# Mutating a helical minibinder against a bacterial HPr domain

The target was a bacterial HPr domain-containing protein, a relative of the small phosphocarriers used in sugar uptake. The sequence used may be only one domain of it.

Target sequence: MSAAPTVEKQFTVRSELGLHARPAGRLASIAGRFECEITLGRGDEWVSGSSVLSILCLAAIQGTTLRVRAIGADAEQAVMELGALIESEDDEANSGSA

The site combined a hydrophobic patch with charged and polar neighbours. Target helices supplied A21, G25, V52, L53, L56 and C57, along with the basic R22 and R26, while loops contributed S50, S51, A59 and A98.

The binder had 83 residues in three helices, and at the outset it could not be placed reliably on the target.

Starting binder: DSEEEFDELLREFVENYRRFVREYRRGKGPAEITREYIRKGRRLLEKLEDLEEDGDDEDDRIVALLLREFEALVEGVEERRRR

The predicted pose of the binder on its target:
């Protein structure tokens, strides 16, 4: 059993709509699946990665750099999966436009 | 255009929440303002639930999370106002 590691990486929001309701909901839902403490940071503001409301309050627009911090047994996996979501372009957001 | 309406309601819900938290932290949470924010939040959640009933599993999950967070907020406020 590994110690409770702290993992932190930076990711850039790619979606033209930013971290709006749907990606924020996906982030919170997936973060709740892990057994680690997850926070998202924008500048000096840190919020719980398990709260849709807190994530939306970050108001992260396209191009925003977010830090994902996780503490716990699943921390590395959590950071990688959440980062992939942050940097994904929502298929629904991209349908119908180039 | 139910997805656009859903996103707009979520934005309005978040704005209502952020405003309430800001006022509450400043010690400006008189009972009337608190009830207004809670009433508006409930109305917005009811509209979100109505849109979610159209069968989008992702929307259902988002609404469920919002309900849990909102109810926890309301319960904490209600306990403080009840003596």
């Amino acid at each position: 059993m590994s110690a409770a590691p702290t993992v932190e990486k930076q990711f850039t929001v790619r979606s033209e709509l930013g971290l709006h309701a749907r990606p924020a909901g996906r982030l919170a839902s997936i973060a709740g699946r892990f057994e680690c403490e997850i926070t998202l940071g924008r500048g000096d503001e840190w919020v719980s990665g398990s709260s849709v409301l807190s994530i939306l309050c970050l108001a992260a627009i396209q191009g925003t750099t977010l830090r994902v911090r996780a503490i716990g047994a699943d921390a590395e996996q959590a950071v990688m999966e959440l980062g992939a979501l942050i940097e994904s372009e929502d298929d629904e957001a991209n349908s119908g436009s180039a | 255009d139910s997805e656009e309406e859903f996103d707009e309601l979520l934005r309005e819900f978040v704005e209502n929440y952020r405003r309430f938290v800001r006022e509450y932290r400043r010690g400006k949470g008189p009972a009337e303002i608190t009830r207004e924010y809670i009433r508006k939040g409930r109305r917005l959640l009811e509209k979100l639930e109505d849109l979610e009933e159209d069968g989008d599993d992702e929307d259902d999950r988002i609404v469920a999370l919002l309900l849990r967070e909102f109810e926890a907020l309301v319960e904490g406020v209600e306990e403080r106002r009840r003596r």

All structures and outcomes here were computed, and none was checked by experiment. Each variant was built on the best design so far, the current lead, and compared with it.

## Y17A

Y17A, in binder helix 1, made the modelled interaction stronger. The tyrosine version had no dependable binding mode, whereas the variant settled on the target with A17 just grazing target L53. So light a contact seemed unlikely to account for the gain. More plausibly, removing the bulky ring let the surrounding helices approach the hydrophobic patch. This variant became the current lead.

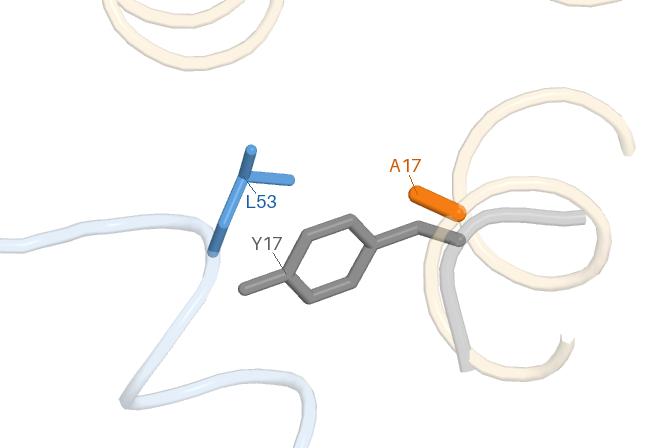
Y17A beside target L53, with the old binder laid onto the new pose, the old side chain in gray, the new one in orange and the target in blue. Only one of the repeated predictions is pictured each time, with dashes for its possible hydrogen bonds; a bond that most other predictions lack is treated as absent in the text.

## L66F

With L66F in helix 3, the modelled interaction became much weaker. The leucine had rested against target V52, but with phenylalanine the binder lost any well-defined placement. Both residues are hydrophobic, so shape was the likely problem: a rigid ring may not have fitted where the branched leucine did. L66 stayed.

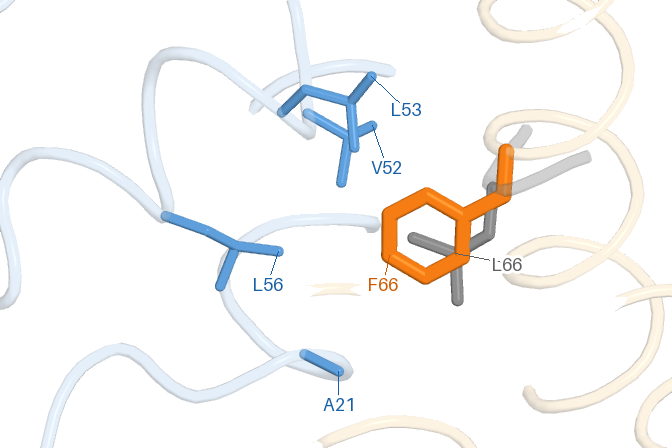
L66F with target A21, V52, L53 and L56.

## V14T, D59W, R61Q and E69A

Combining V14T in helix 1 with D59W, R61Q and E69A in helix 3 weakened the modelled interaction sharply. In the current lead, V14 lay against target A21 and L56, D59 formed a salt bridge with target R22, and R61 brushed target S29. Binder E69 hydrogen-bonded to target S51 and leaned on both S51 and L53.

The variant had no reliable docking. It had put a hydroxyl into a nonpolar contact and removed both interacting carboxylates, so the loss could not be assigned to one mutation. The set was dropped.

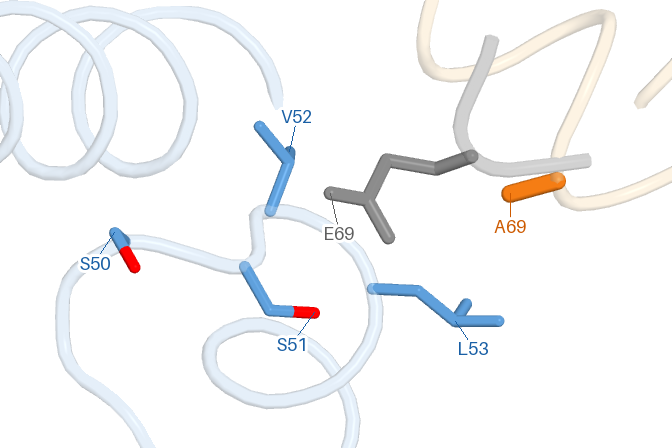
E69A with target S50, S51, V52 and L53.

## F6E, F13A, R18W and E58Y

A far weaker modelled interaction followed from F6E, F13A and R18W in helix 1 together with E58Y in helix 3. Binder F6 had lain against target R22, F13 had skimmed target L53, and R18 had stretched over target L56 and A59. Binder E58 had contacted target R26 and formed a salt bridge with it, though it also sat near the like-charged target D91.

The resulting complex was too uncertain to interpret. Losing two phenyl rings, losing the salt bridge or accommodating tryptophan could each have contributed. The current lead stood.

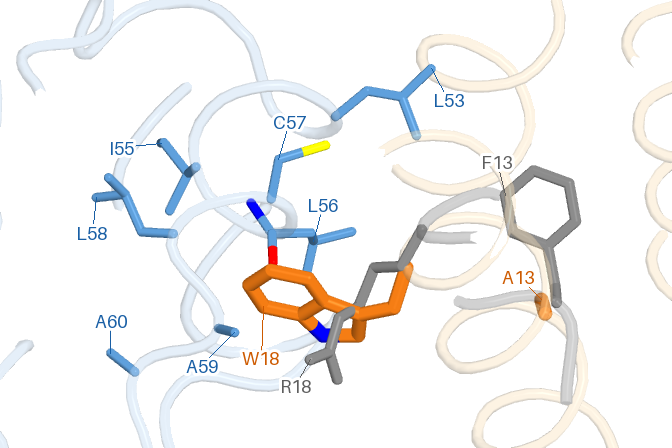
R18W and F13A, with the variant laid onto the earlier design's pose, near target L53, I55, L56, C57, L58, A59 and A60.

## E69Q and L73T

The helix 3 pair E69Q and L73T also left the modelled interaction much weaker. Binder E69 had held the hydrogen bond to target S51, while L73 had only a glancing contact with target L53, and the variant found no settled position. Glutamine keeps the size of glutamate but lacks its charge, which suggested that the carboxylate mattered. However, threonine is less hydrophobic than leucine and less suited to a helix, so it may have shared the blame. Neither was kept.

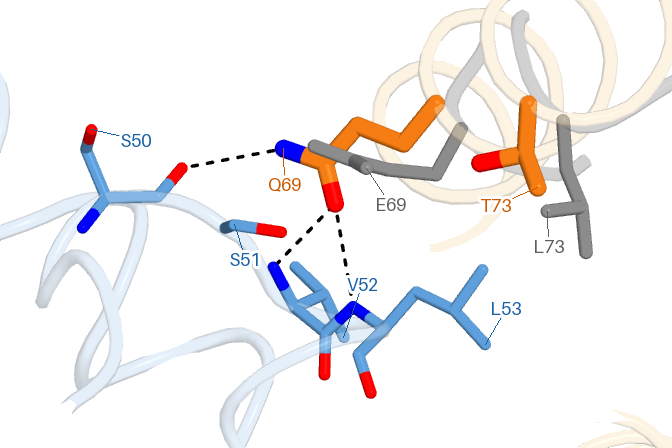
E69Q and L73T with target S50, S51, V52 and L53.

## R18A and F70I

When R18A in helix 1 was paired with F70I in helix 3, the modelled interaction got weaker. The long arginine had covered target L56 and A59, and the phenylalanine had just reached target L53. With both shortened, the binder's placement became uncertain. Reduced coverage of the hydrophobic patch was a reasonable explanation, though the two effects could not be separated. Both original residues remained.

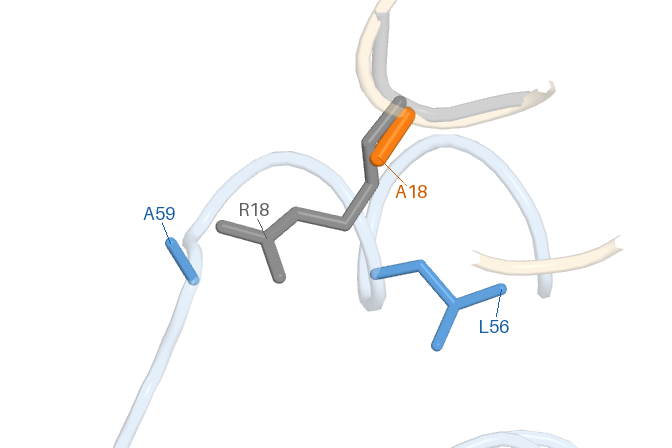
R18A with target L56 and A59.

## V14L and R61W

V14L in helix 1 and R61W in helix 3 together caused a large weakening of the modelled interaction. Binder V14 had nestled against target A21 and L56, and R61 had been at the edge, lightly touching target S29. Both replacements added hydrophobic bulk, yet no convincing complex emerged. Leucine may have crowded a space that suited valine, or the tryptophan may have been responsible. The pair was discarded.

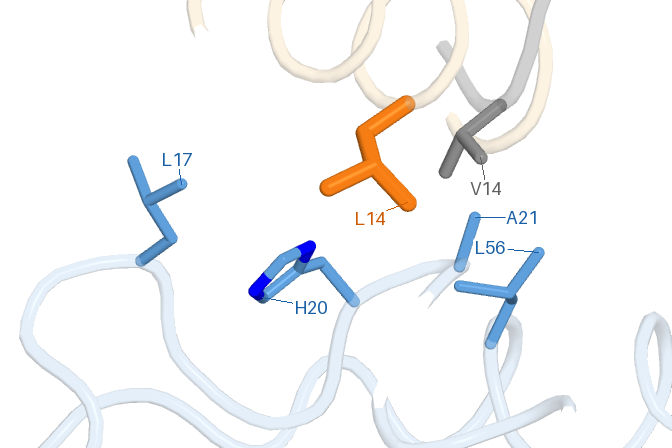
V14L with target L17, H20, A21 and L56.

## L66W

Under L66W, the modelled interaction was far weaker. The helix 3 leucine's contact with target V52 gave way to a binder with no dependable orientation, just as with phenylalanine. Two single mutations now pointed the same way: this position appeared to lack room for an aromatic ring. The current lead kept its leucine.

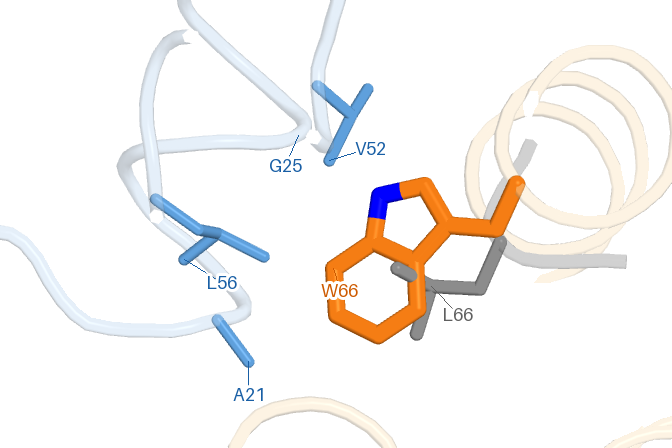
L66W with target A21, G25, V52 and L56.

## L67R and E79R

Introducing L67R and E79R into helix 3 strengthened the modelled interaction. Neither position made a lasting contact with the target before or after, so the contacts did not explain the result. The arginines made the binder less negative and might have altered how its helices sat together, but that was conjecture. Both were carried into the new current lead.

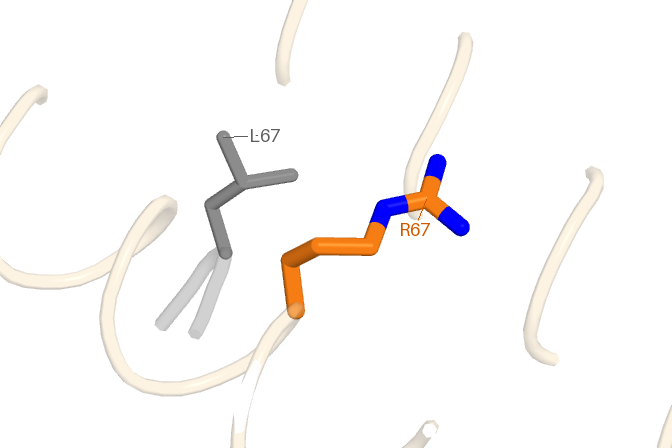
L67R, with no target residue close enough to be drawn.

## E58Q

On its own, E58Q in helix 3 made the modelled interaction weaker. The glutamate had lain against target R22 and R26 and formed a salt bridge with R26, whereas the glutamine kept no persistent contact. Because the two side chains are nearly the same size, this was good evidence that the target's arginines favored a negative charge here. E58 was retained.

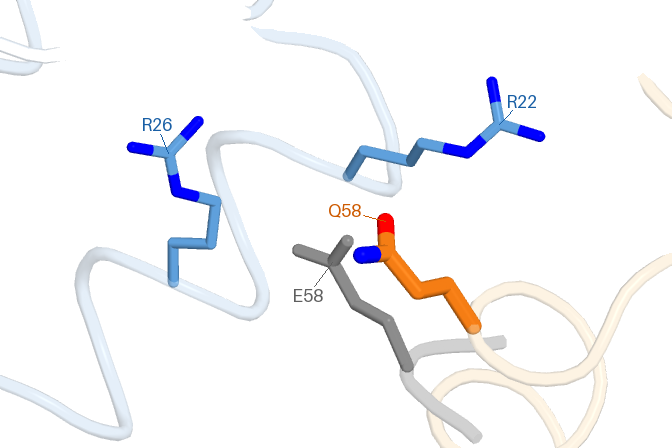
E58Q with target R22 and R26.

## E46D and D59L

The modelled interaction grew stronger with E46D in helix 2 and D59L in helix 3. Position 46 stayed clear of the target in both forms. At binder position 59, the salt bridge to target R22 was replaced by leucine lying against that same arginine, whose aliphatic stem offers some nonpolar surface.

Elsewhere, binder L66 gained contact with target L56 and binder I62 lost contact with target R22, suggesting a small shift in seating. D59L was the likelier cause, although it was not tested alone. This variant took over as the current lead.

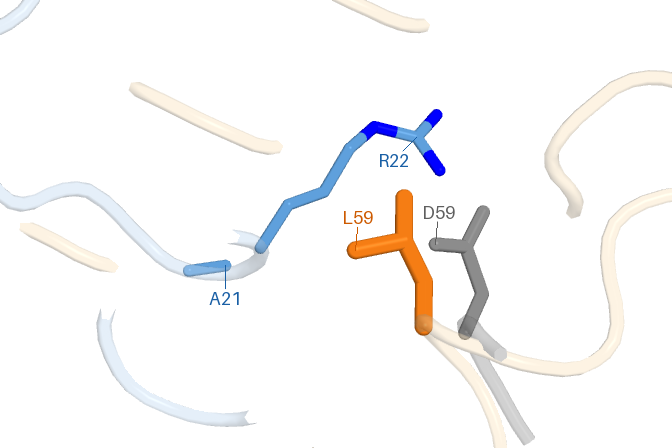
D59L with target A21 and R22.

## S2Y, D7P, R19I and E69D

S2Y, D7P and R19I in helix 1, together with E69D in helix 3, produced a stronger modelled interaction. Positions 2 and 19 remained out of regular contact with the target, while the new P7 grazed target A98.

Binder D69 preserved what E69 had been doing in the current lead: hydrogen bonding to target S51 and to the backbone of V52 and L53, and resting against S51 and L53. Such an arrangement suits a carboxylate, since backbone NH groups at the start of a helix need acceptors. Binder F70 also came to lie against target L53. The shorter aspartate may have drawn helix 3 closer, but its effect was not isolated. All four mutations were carried forward.

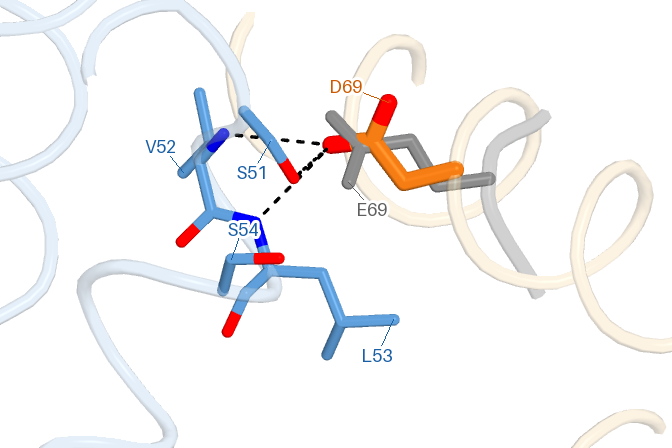
E69D with target S51, V52, L53 and S54.

## R18I, E58R, L65V and F70W

R18I in helix 1, with E58R, L65V and F70W in helix 3, greatly weakened the modelled interaction. Binder R18 had by then been lying against target C57 and hydrogen-bonding to its backbone, and E58 had been salt-bridged to target R22 and R26. Binder L65 and F70 had covered target V52 and L53, respectively.

The variant could not be positioned with confidence. Isoleucine has no side-chain donor, arginine at 58 would be expected to repel the target's arginines, and both hydrophobic contacts changed size. Any of these could have mattered, and the set was rejected.

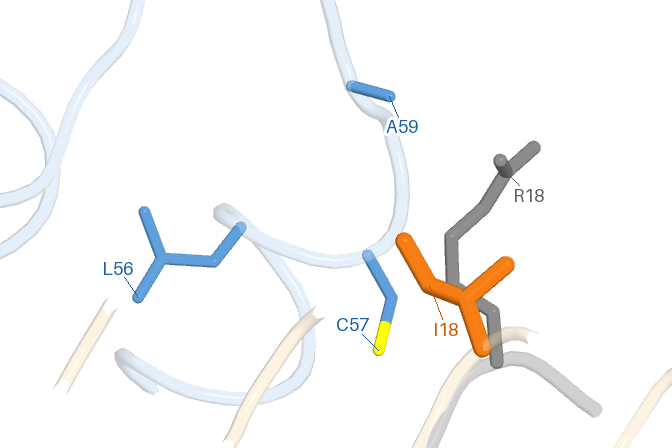
R18I with target L56, C57 and A59.

## D56E and F70K

Pairing D56E, in the loop before helix 3, with F70K in that helix gave a much weaker modelled interaction. Binder D56 had formed a salt bridge with target R22, and F70 had sat against target L53. No stable placement survived. Glutamate preserved the charge, so lysine beside the hydrophobic patch was the more obvious suspect, although a longer acid could also have disturbed the loop. The current lead was unchanged.

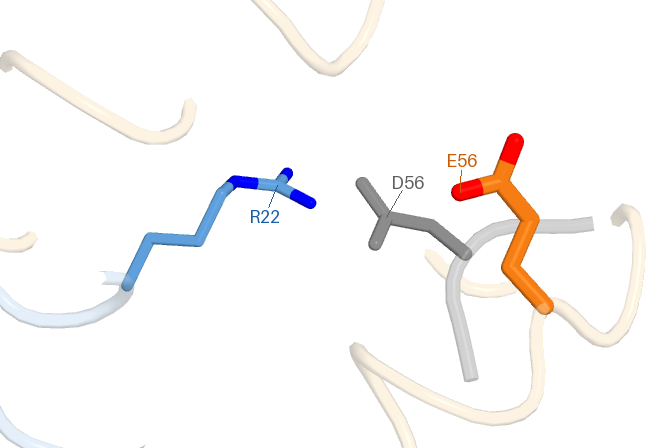
D56E with target R22.

## V14Q, D56R, L59I and F70H

The modelled interaction weakened markedly with V14Q in helix 1, D56R in the loop, and L59I and F70H in helix 3. Here the contacts could still be read. Binder V14 had touched target L56 and C57, whereas Q14 lay against L56 and hydrogen-bonded to its backbone but lost C57. Binder R56 gave up the aspartate's salt bridge to target R22, and H70 only skimmed target L53, where phenylalanine had made fuller contact.

Binder I59 stayed against target R22 as leucine had, and I62 regained contact with it. These contacts and the new hydrogen bond apparently could not offset the lost charge pairing and hydrophobic coverage. None of the mutations was adopted.

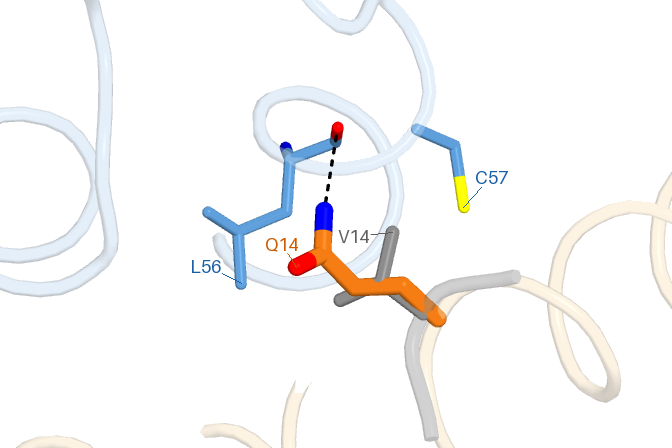
V14Q with target L56 and C57.

## F13L and D69M

F13L in helix 1 and D69M in helix 3 left a far weaker modelled interaction. Binder F13 had rested on target L53, and D69 had held the hydrogen bonds to target S51 and the backbone of V52 and L53. The variant lacked a trustworthy binding mode. Methionine could not replace a carboxylate as an acceptor, which fitted the earlier losses in variants carrying alanine or glutamine there, although the smaller residue at 13 may also have contributed. The pair was not kept.

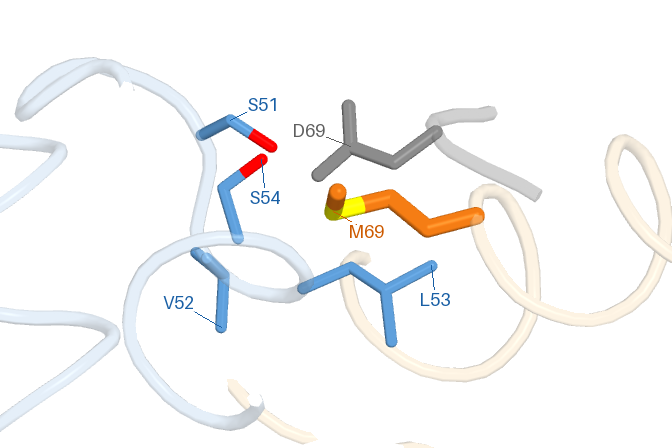
D69M with target S51, V52, L53 and S54.

## The best design

The best design came from the S2Y, D7P, R19I and E69D variant, which also carried Y17A, E46D, D59L, L67R and E79R. Its modelled interaction was far stronger than that of the starting binder, and its interface was predicted with confidence.

Final binder: DYEEEFPELLREFVENARIFVREYRRGKGPAEITREYIRKGRRLLDKLEDLEEDGDDELDRIVALLRRDFEALVEGVERRRRR

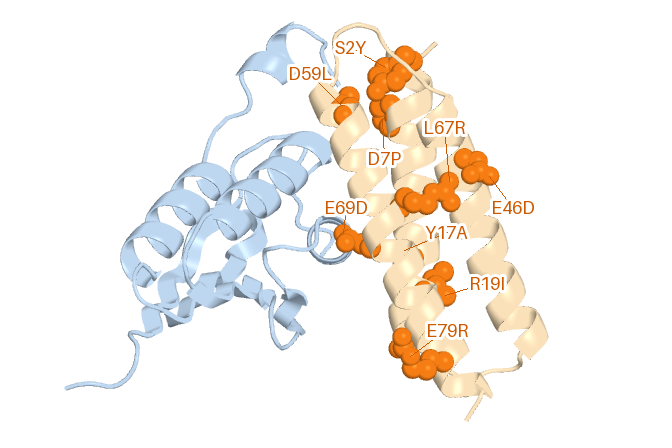
The whole final complex, with the target in pale blue, the binder in pale orange and side chains that differ from the start as orange spheres.

## What this target wanted from a binder

The predictions favored closely fitted hydrophobic side chains on binder helices 1 and 3. L10 and I62 covered target A21, with I62 also over G25. Binder V14 met target L56 and C57, F13 and F70 met L53, L65 met V52, and L66 spanned V52, L53 and L56. The clearest size preferences were alanine over tyrosine at binder position 17 and leucine over aromatic rings at 66. Every replacement of F13, V14 or F70 came in a variant predicted to be weaker, though always alongside other mutations.

Around that core, the models favored acids at binder positions 56 and 58 facing target R22, with E58 also reaching R26, while leucine served at 59. They also favored a carboxylate at binder position 69 for target S51 and the adjoining backbone, and arginine at 18 for the backbone of target C57. Of these polar preferences, only the one at 58 was tested alone. The changes to avoid, on these predictions, were aromatic bulk at 66, polar residues at 14 or 70, and neutralizing or reversing the acids at 56, 58 and 69.